Scientist: What kind of surface does this nanobody cover on its target, the molybdopterin synthase sulfur carrier subunit from Parasutterella muris?

Colleague: It covers a patch of helices, loops and a strand, where hydrophobic side chains lie among acidic and basic ones. Every structure and binding effect discussed here is computed, and none is measured.

Scientist: The target sequence is: MSVKVLYFASLKDKVLKGEDSLELPEDVTTVEDLINYLSENDEALKAAFEEMPRLRFAVNQEMAKESTKIKDGDEVAFFPPVTGG

The starting nanobody is: QVQLVESGGGPVEAGGSLRLSCAASGRTDDSYTYAWFRQAPGKEREFLSVLRWSKGTASIADSVKGRFTMSRDPAKITVYLQMNGLKPEDTAVYYCAATDTYLYRDGDEPEDYDDWGQGTQVTVSS

The predicted pose of the binder on its target:
């Protein structure tokens, strides 16, 4: 399964990259599975998630949840929540 | 943003029980995570328990494990903290907190949450 992962805002700055193009195992089927895969396979992302544990997601430019299914060709974006007043 | 209203606090004798309620209103859905914290006079807020609504199960802090349990009412957007075997050191203001952001960690830090209730006082007499 081929997926493009995008990192925005302070998360992008923390991990020093804006995107990954990944070939994922078939057992990675949700956003939460992807989070776990990334943290297991990329130490910078693991550290970033631990330091900035509050996350929001989008799949194909639509807001998503950790349970949202991902499929071949999807684009998954990760970003921190917007801080309100 | 959700509005949170705690209730069920009050005076109680040592060894007694109380059940706290936290009613949520506003924009709520299955993505919310709820937590209970408490703050005794002169101390920092202490994590007690957390429940991710979609999962329905709670994690409880070691310091109160076996005495406190957290639950939810699926028919209402309401979470509960059942407190048994209360001790004078449980005297505190108890807070309900909520967030709809994903929490990579266990959700045991106050900064993990966006929305807070005004708190309900629990006073345990010896």
């Amino acid at each position: 399964m081929s997926v493009k992962v995008l990192y925005f805002a302070s998360l992008k700055d923390k991990v020093l990259k804006g995107e990954d193009s990944l070939e994922l195992p078939e057992d990675v089927t949700t956003v939460e599975d992807l989070i776990n895969y990334l943290s297991e396979n990329d130490e910078a992302l693991k550290a970033a998630f631990e330091e900035m544990p509050r996350l929001r997601f989008a799949v194909n430019q639509e807001m998503a949840k950790e349970s949202t299914k991902i499929k071949d060709g999807d684009e998954v974006a990760f970003f921190p929540p917007v801080t309100g007043g | 943003q959700v509005q949170l209203v705690e209730s069920g606090g009050g005076p109680v004798e040592a060894g007694g029980s109380l059940r706290l309620s936290c009613a949520a209103s506003g924009r709520t859905d299955d993505s919310y995570t709820y937590a209970w914290f408490r703050q005794a006079p002169g101390k920092e807020r202490e994590f007690l328990s957390v429940l991710r609504w979609s999962k329905g199960t709670a994690s409880i802090a070691d310091s109160v494990k076996g005495r406190f349990t957290m639950s939810r009412d699926p028919a209402k957007i309401t979470v509960y903290l059942q407190m048994n075997g209360l001790k004078p050191e449980d005297t505190a203001v108890y807070y309900c907190a909520a967030t709809d952001t994903y929490l990579y960690r266990d959700g045991d830090e106050p900064e993990d949450y966006d929305d807070w209730g005004q708190g309900t006082q629990v006073t345990v007499s010896s």

Numbering is sequential along each chain, with no antibody scheme. Each candidate is built on and compared with the working design, the best so far. What does D100Y do in CDR3, the binder's third variable loop?

Colleague: It is strongly disfavored by the calculation. Binder Asp100 forms a salt bridge with target Arg56, which a neutral, bulky tyrosine cannot reproduce. The candidate has no reliable predicted placement, so lost charge pairing is an inferred cause. Asp100 stays.

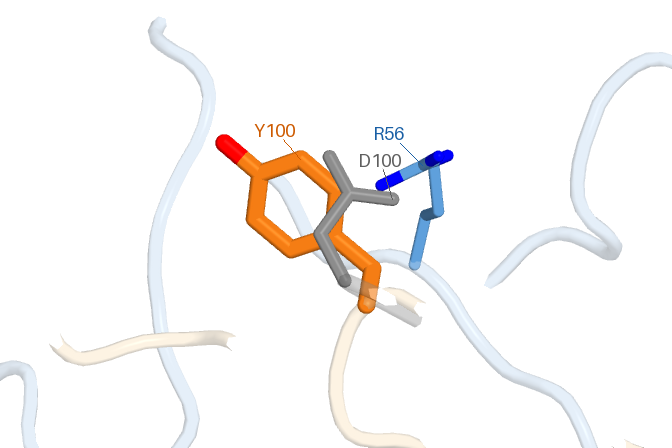
D100Y is overlaid on the earlier pose near target Arg56, with the old side chain gray, the new one orange and the target blue. Only one of the repeated predictions is pictured each time, with dashes for its possible hydrogen bonds; the description keeps to bonds found in a majority of the models.

Scientist: What about T99D, R105I and D114Q, all in CDR3?

Colleague: They are expected to hurt greatly and are dropped. In the working design, binder Thr99 grazes target Arg54, Arg105 rests against target Pro53, and Asp114 pairs with the charge of Arg54. Neutralizing Asp114 may contribute, but the new complex is too uncertain to separate the changes.

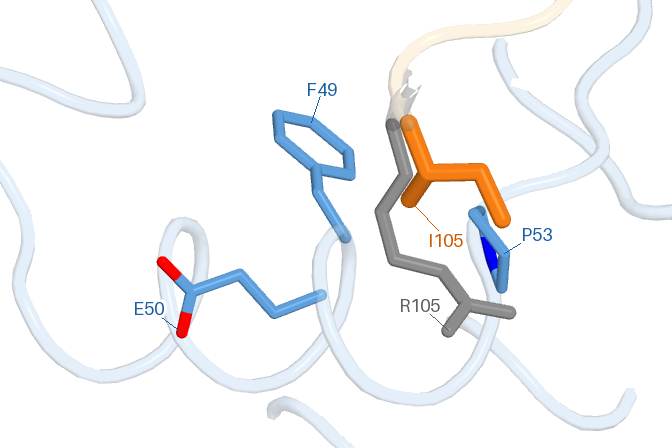
R105I is overlaid on the earlier pose beside target Phe49, Glu50 and Pro53.

Scientist: And K55S in CDR2, with T101I and Y102R in CDR3?

Colleague: The calculation heavily disfavors that candidate. Binder Lys55 makes a salt bridge to target Glu32, and Thr101 lies against target Arg54, Arg56 and Pro81. Binder Tyr102 hydrogen-bonds to Glu32 while its ring meets target Ile35, Leu55, Phe57 and Glu66. Arginine seems ill suited to that largely hydrophobic site, though no dependable structure confirms it.

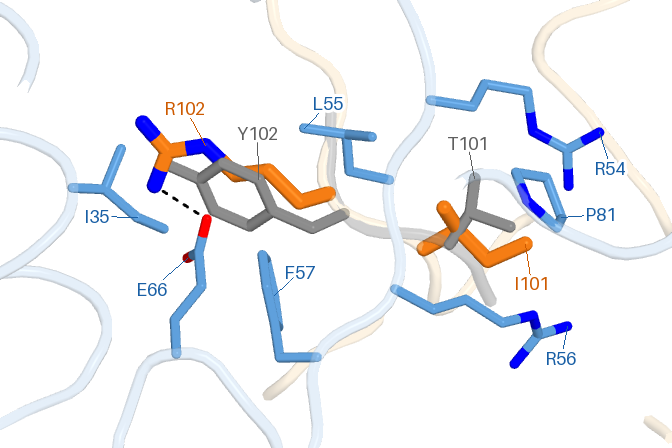
Y102R and T101I appear among target Ile35, Arg54, Leu55, Phe57 and Pro81.

Scientist: How does S31T in CDR1 fare alongside T101S and R105S?

Colleague: It is expected to hurt badly, so the starting design stands. Binder Ser31 touches target Lys65, while Thr101 and Arg105 cover target Arg54 and Pro53. The smaller serines may give up useful packing, but the candidate's own contacts cannot be trusted.

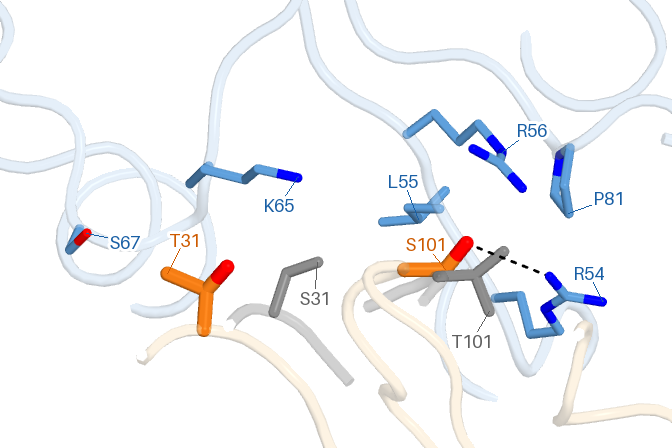
T101S and S31T are shown with target Arg54, Arg56, Lys65 and Pro81.

Scientist: What happens with R52Q in CDR2, plus Y102S and D114V?

Colleague: This set is sharply disfavored, with no settled binding position. It removes the charges that link binder Arg52 to target Glu32 and binder Asp114 to target Arg54, along with the Tyr102 ring. Any of those losses could matter.

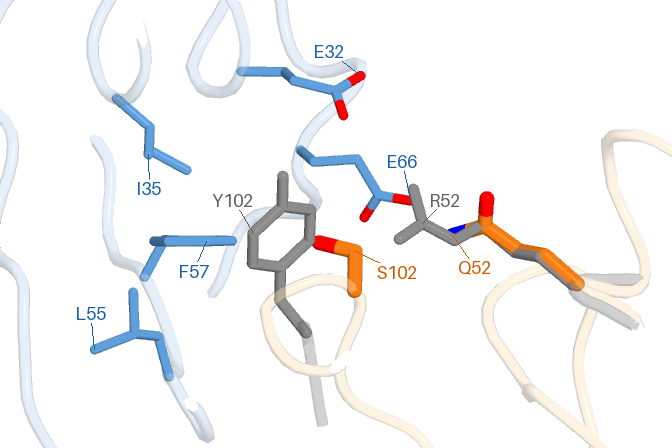
Y102S and R52Q are overlaid on the earlier pose near target Glu32, Ile35, Phe57 and Glu66.

Scientist: What does T101V do?

Colleague: It is favored by the calculation and enters the working design. Binder Thr101 hydrogen-bonds to target Arg54. Valine gives up that bond and the contact with target Arg56, but stays against Arg54 and Pro81 and gains target Leu55. It has nearly threonine's shape, with a methyl replacing the hydroxyl, so the site probably suits a compact, nonpolar side chain.

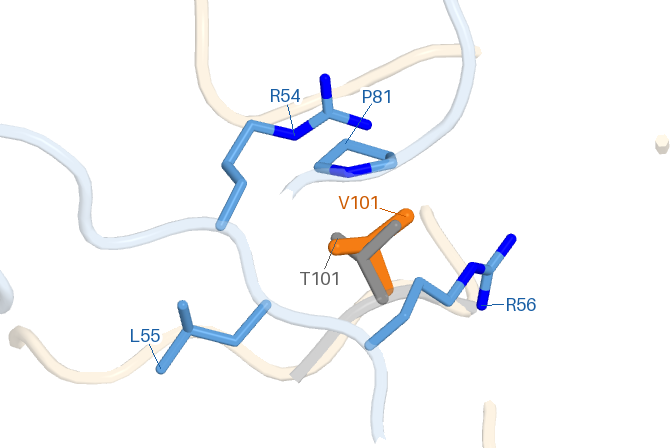
T101V is shown against target Arg54, Leu55, Arg56 and Pro81.

Scientist: And Y104H, further along CDR3?

Colleague: That is expected to hurt, so Tyr104 stays. The binder's tyrosine lies across target Ile35, Ser39, Phe49, Glu50 and Pro53. Histidine preserves the hydrogen bond to Ser39 and the backbone bond to Pro53, but loses the packing against Ser39 and Glu50. Binder Arg105 also stops leaning on Glu50. This suggests that the larger ring's coverage matters beyond its hydrogen bonding.

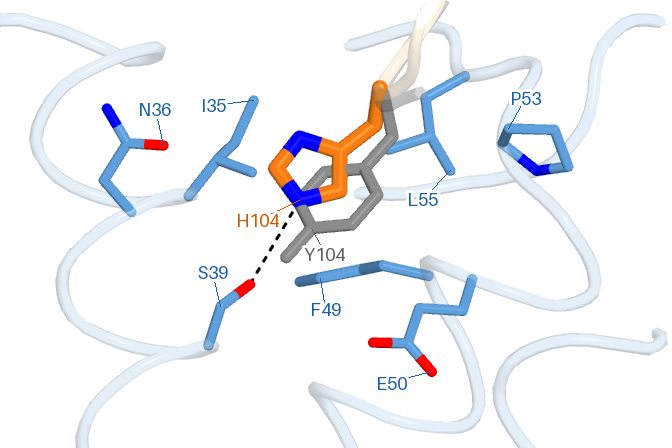
Y104H appears beside target Ile35, Ser39, Phe49, Glu50 and Pro53.

Scientist: How about R52L, D100L and Y102H together?

Colleague: The calculation disfavors them by a wide margin and cannot place the binder reliably. In the working design, binder Arg52 now pairs with target Glu66, and binder Asp100 holds target Arg56 through a salt bridge and a backbone hydrogen bond. Leucines cannot pair with charges, and histidine offers less hydrophobic surface than Tyr102, so several causes are plausible.

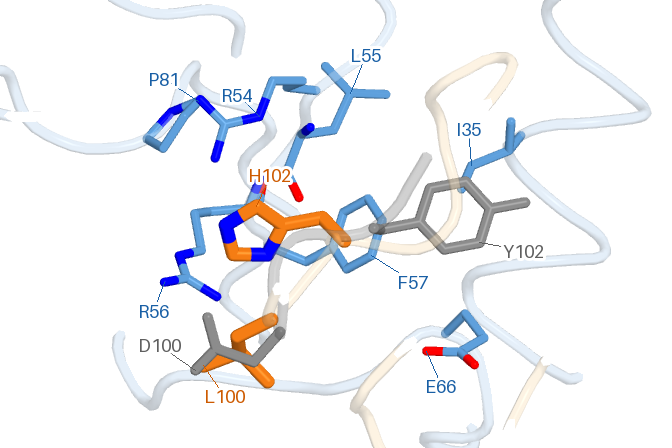
Y102H and D100L are overlaid on the earlier pose with target Ile35, Leu55, Arg56 and Phe57.

Scientist: What comes of S31K, D100E and Y104L?

Colleague: They are expected to hurt severely. Lysine puts a positive charge where binder Ser31 brushes target Lys65, glutamate lengthens the acid facing target Arg56, and leucine removes the hydroxyl that bonds to target Ser39. The new geometry is uncertain, but keeping a negative charge at binder position 100 is not enough here.

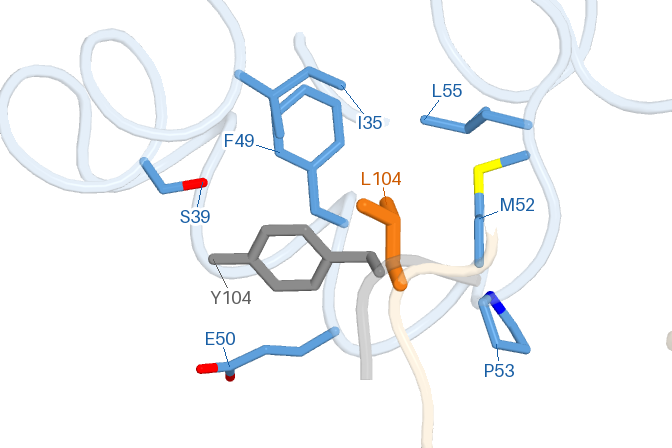
Y104L is shown near target Ile35, Ser39, Phe49 and Pro53.

Scientist: And V101G, L103I and D112S, within CDR3?

Colleague: That candidate is strongly disfavored and yields no convincing complex. Binder Val101 and Leu103 both rest against target Arg54, and binder Asp112 makes a backbone hydrogen bond with it. Glycine would remove valine's packing and loosen the loop, although its share of the effect is not isolated.

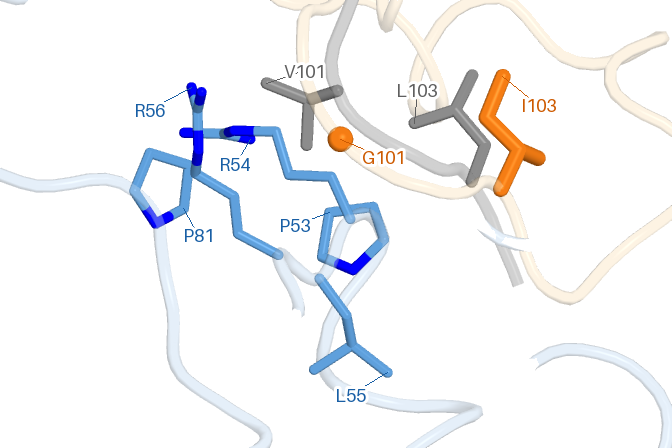
V101G and L103I appear with target Pro53, Arg54, Leu55 and Pro81.

Scientist: What about R105G, E111S and D112L in the same loop?

Colleague: They are expected to help, and all three join Val101 in the working design. Binder Leu112 keeps the backbone hydrogen bond to target Arg54 and adds packing against target Pro53 and Arg54. Glycine gives up binder Arg105's contacts with target Glu50 and Pro53, while Ser111, like the glutamate before it, only skims Arg54. Leucine suits a proline ring and arginine's hydrocarbon stem, which may explain the gain, but the credit belongs to the set.

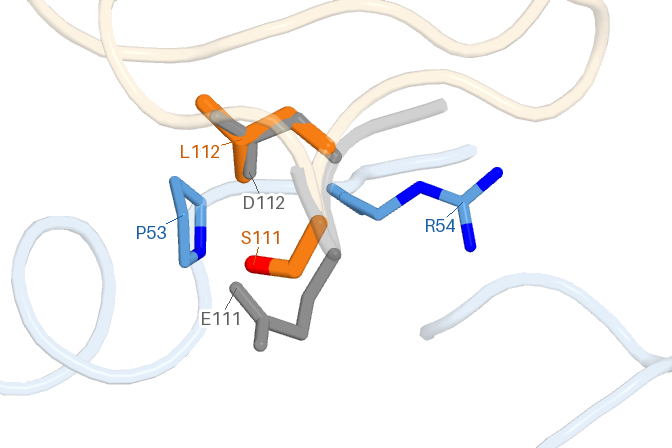
D112L and E111S are shown beside target Pro53 and Arg54.

Scientist: How do T99Y, Y102D and Y104V compare with that?

Colleague: They are heavily disfavored, leaving the binding arrangement unresolved. Binder Thr99 has only a glancing contact with target Arg54, whereas Tyr102 and Tyr104 cover the hydrophobic area around target Ile35. Both rings disappear, and aspartate could be repelled by target Glu32 and Glu66.

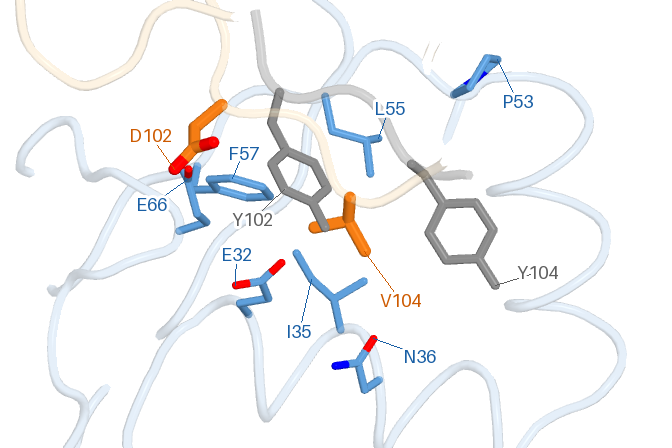
Y104V and Y102D are overlaid on the earlier pose near target Glu32, Ile35, Pro53 and Glu66.

Scientist: What is the effect of D100N, Y102R and L112G?

Colleague: This combination is expected to hurt greatly. The binder loses the charge facing target Arg56, the ring against target Leu55 and Phe57, and the leucine over target Pro53. With no trustworthy model of the new complex, none can be singled out.

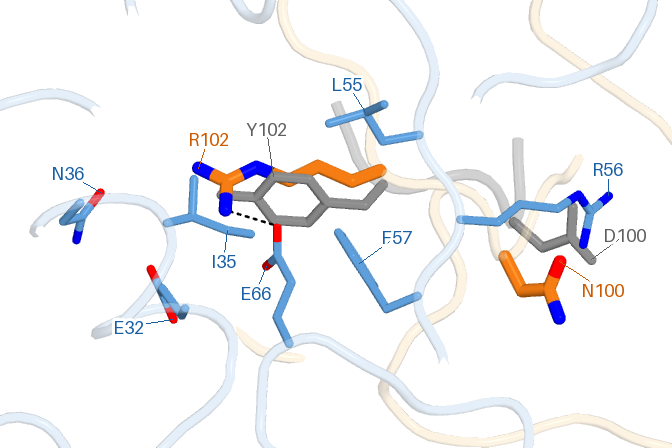
Y102R and D100N appear among target Glu32, Leu55, Arg56, Phe57 and Glu66.

Scientist: And Y102W?

Colleague: The calculation disfavors it, so tyrosine stays. Tryptophan retains the packing with target Ile35, Leu55, Phe57 and Glu66, and the backbone bond to Leu55. It loses the hydrogen bond to target Glu32, and a new one from binder Ser54 to Glu66 apparently does not compensate. Tyrosine probably offers a better combination of ring size and hydroxyl placement.

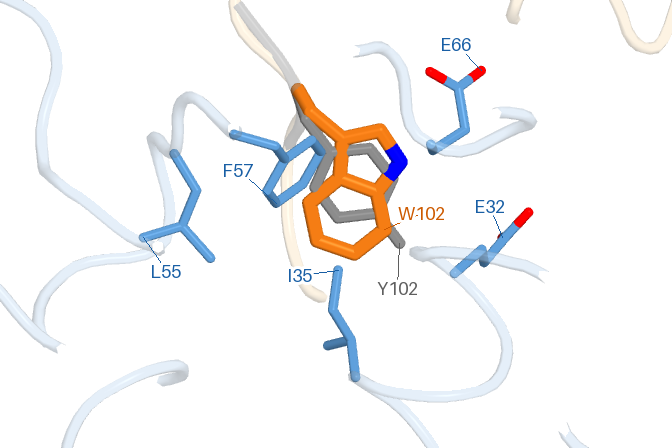
Y102W is shown with target Glu32, Ile35, Leu55, Phe57 and Glu66.

Scientist: What does S111A do?

Colleague: It is expected to make little difference, and Ser111 is kept. Either binder residue hardly reaches target Arg54, which fits a position at the fringe of the interface.

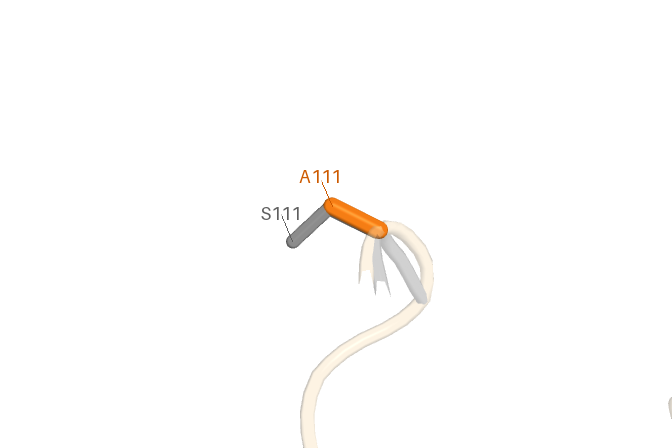
S111A is shown with no target residue close enough to draw.

Scientist: How about D29E in CDR1, with Y102L and Y104S?

Colleague: They are strongly disfavored, with no credible placement on the target. Binder Asp29 only grazes target Lys65, so the tyrosines are the likelier explanation. Leucine cannot supply the side-chain hydrogen bond to target Glu32, and serine is too small to span target Ile35, Phe49 and Pro53.

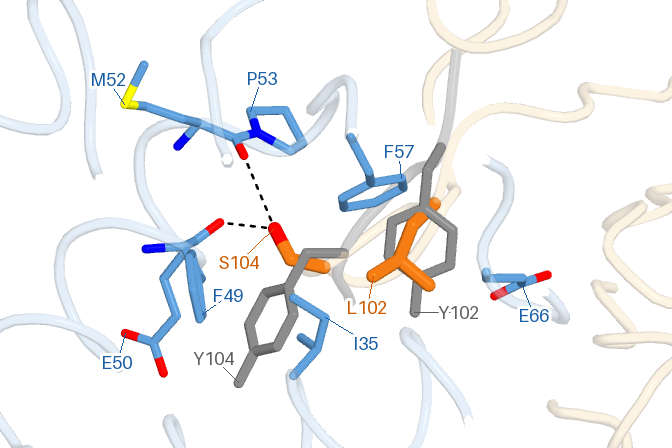
Y102L and Y104S appear near target Ile35, Phe49, Pro53 and Phe57.

Scientist: What happens with K55R, D100Q and Y104G?

Colleague: That candidate is expected to hurt badly. Arginine preserves the positive charge that binder Lys55 presents to target Glu32, but glutamine cannot form the salt bridge to target Arg56, and glycine removes Tyr104's entire side chain. These explanations rest on the old contacts, since the new ones are uncertain.

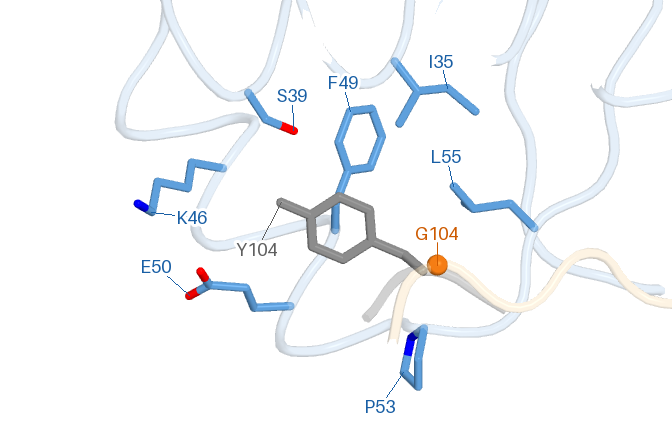
Y104G is shown beside target Ile35, Ser39, Phe49, Glu50 and Pro53.

Scientist: And L103Y, L112A and D114Y?

Colleague: The calculation sharply disfavors them and finds no dependable arrangement. All three binder positions border target Arg54: Leu103 brushes it, Leu112 lies against it and Asp114 pairs with its charge. Less packing, a lost salt bridge or crowding by the new rings could each contribute.

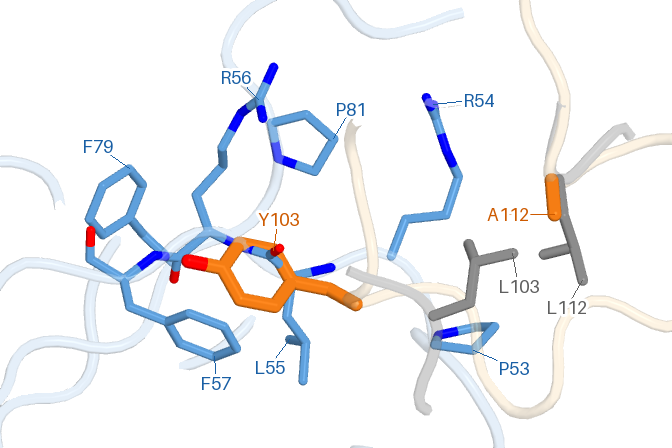
L103Y and L112A are overlaid on the earlier pose near target Pro53, Arg54, Leu55 and Pro81.

Scientist: Which design comes out best overall?

Colleague: The one carrying T101V, R105G, E111S and D112L. It is strongly favored over the start, and its interface is predicted with confidence.

Its sequence is: QVQLVESGGGPVEAGGSLRLSCAASGRTDDSYTYAWFRQAPGKEREFLSVLRWSKGTASIADSVKGRFTMSRDPAKITVYLQMNGLKPEDTAVYYCAATDVYLYGDGDEPSLYDDWGQGTQVTVSS

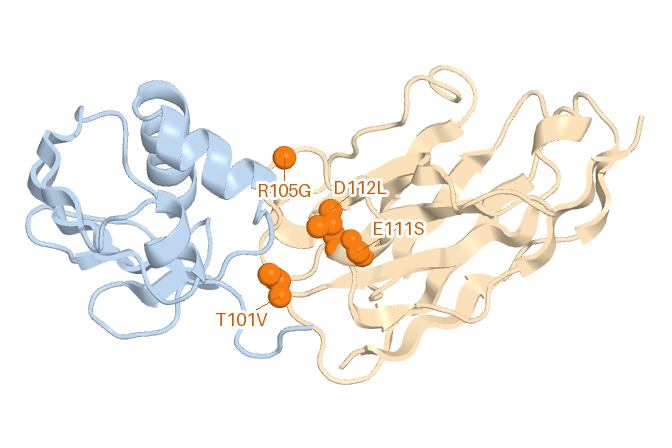
The whole final complex shows the target in pale blue and the binder in pale orange, with side chains that differ from the start as orange spheres.

Scientist: So what does this target want from a binder?

Colleague: The predictions favor tyrosines at binder positions 102 and 104. Their rings cover the hydrophobic patch around target Ile35, their hydroxyls reach target Glu32 and Ser39, and their backbones bond to target Leu55 and Pro53. Beside them, valine is preferred to threonine at binder position 101. Binder Leu112, over target Pro53 and Arg54, is favored in company with Gly105 and Ser111, and position 111 accepts alanine about equally well.

Around that core, the favored design matches charges. Binder Asp100, Asp114 and Asp30 pair with target Arg56, Arg54 and Lys65 respectively, while binder Arg52 and Lys55 face target Glu32. Of these binder residues, only Asp100 is changed on its own, so the case for the others is less direct.

The predictions argue against tyrosine at 100, tryptophan at 102 and histidine at 104, and against combinations that strip away the central rings or neutralize the acids facing the target's arginines.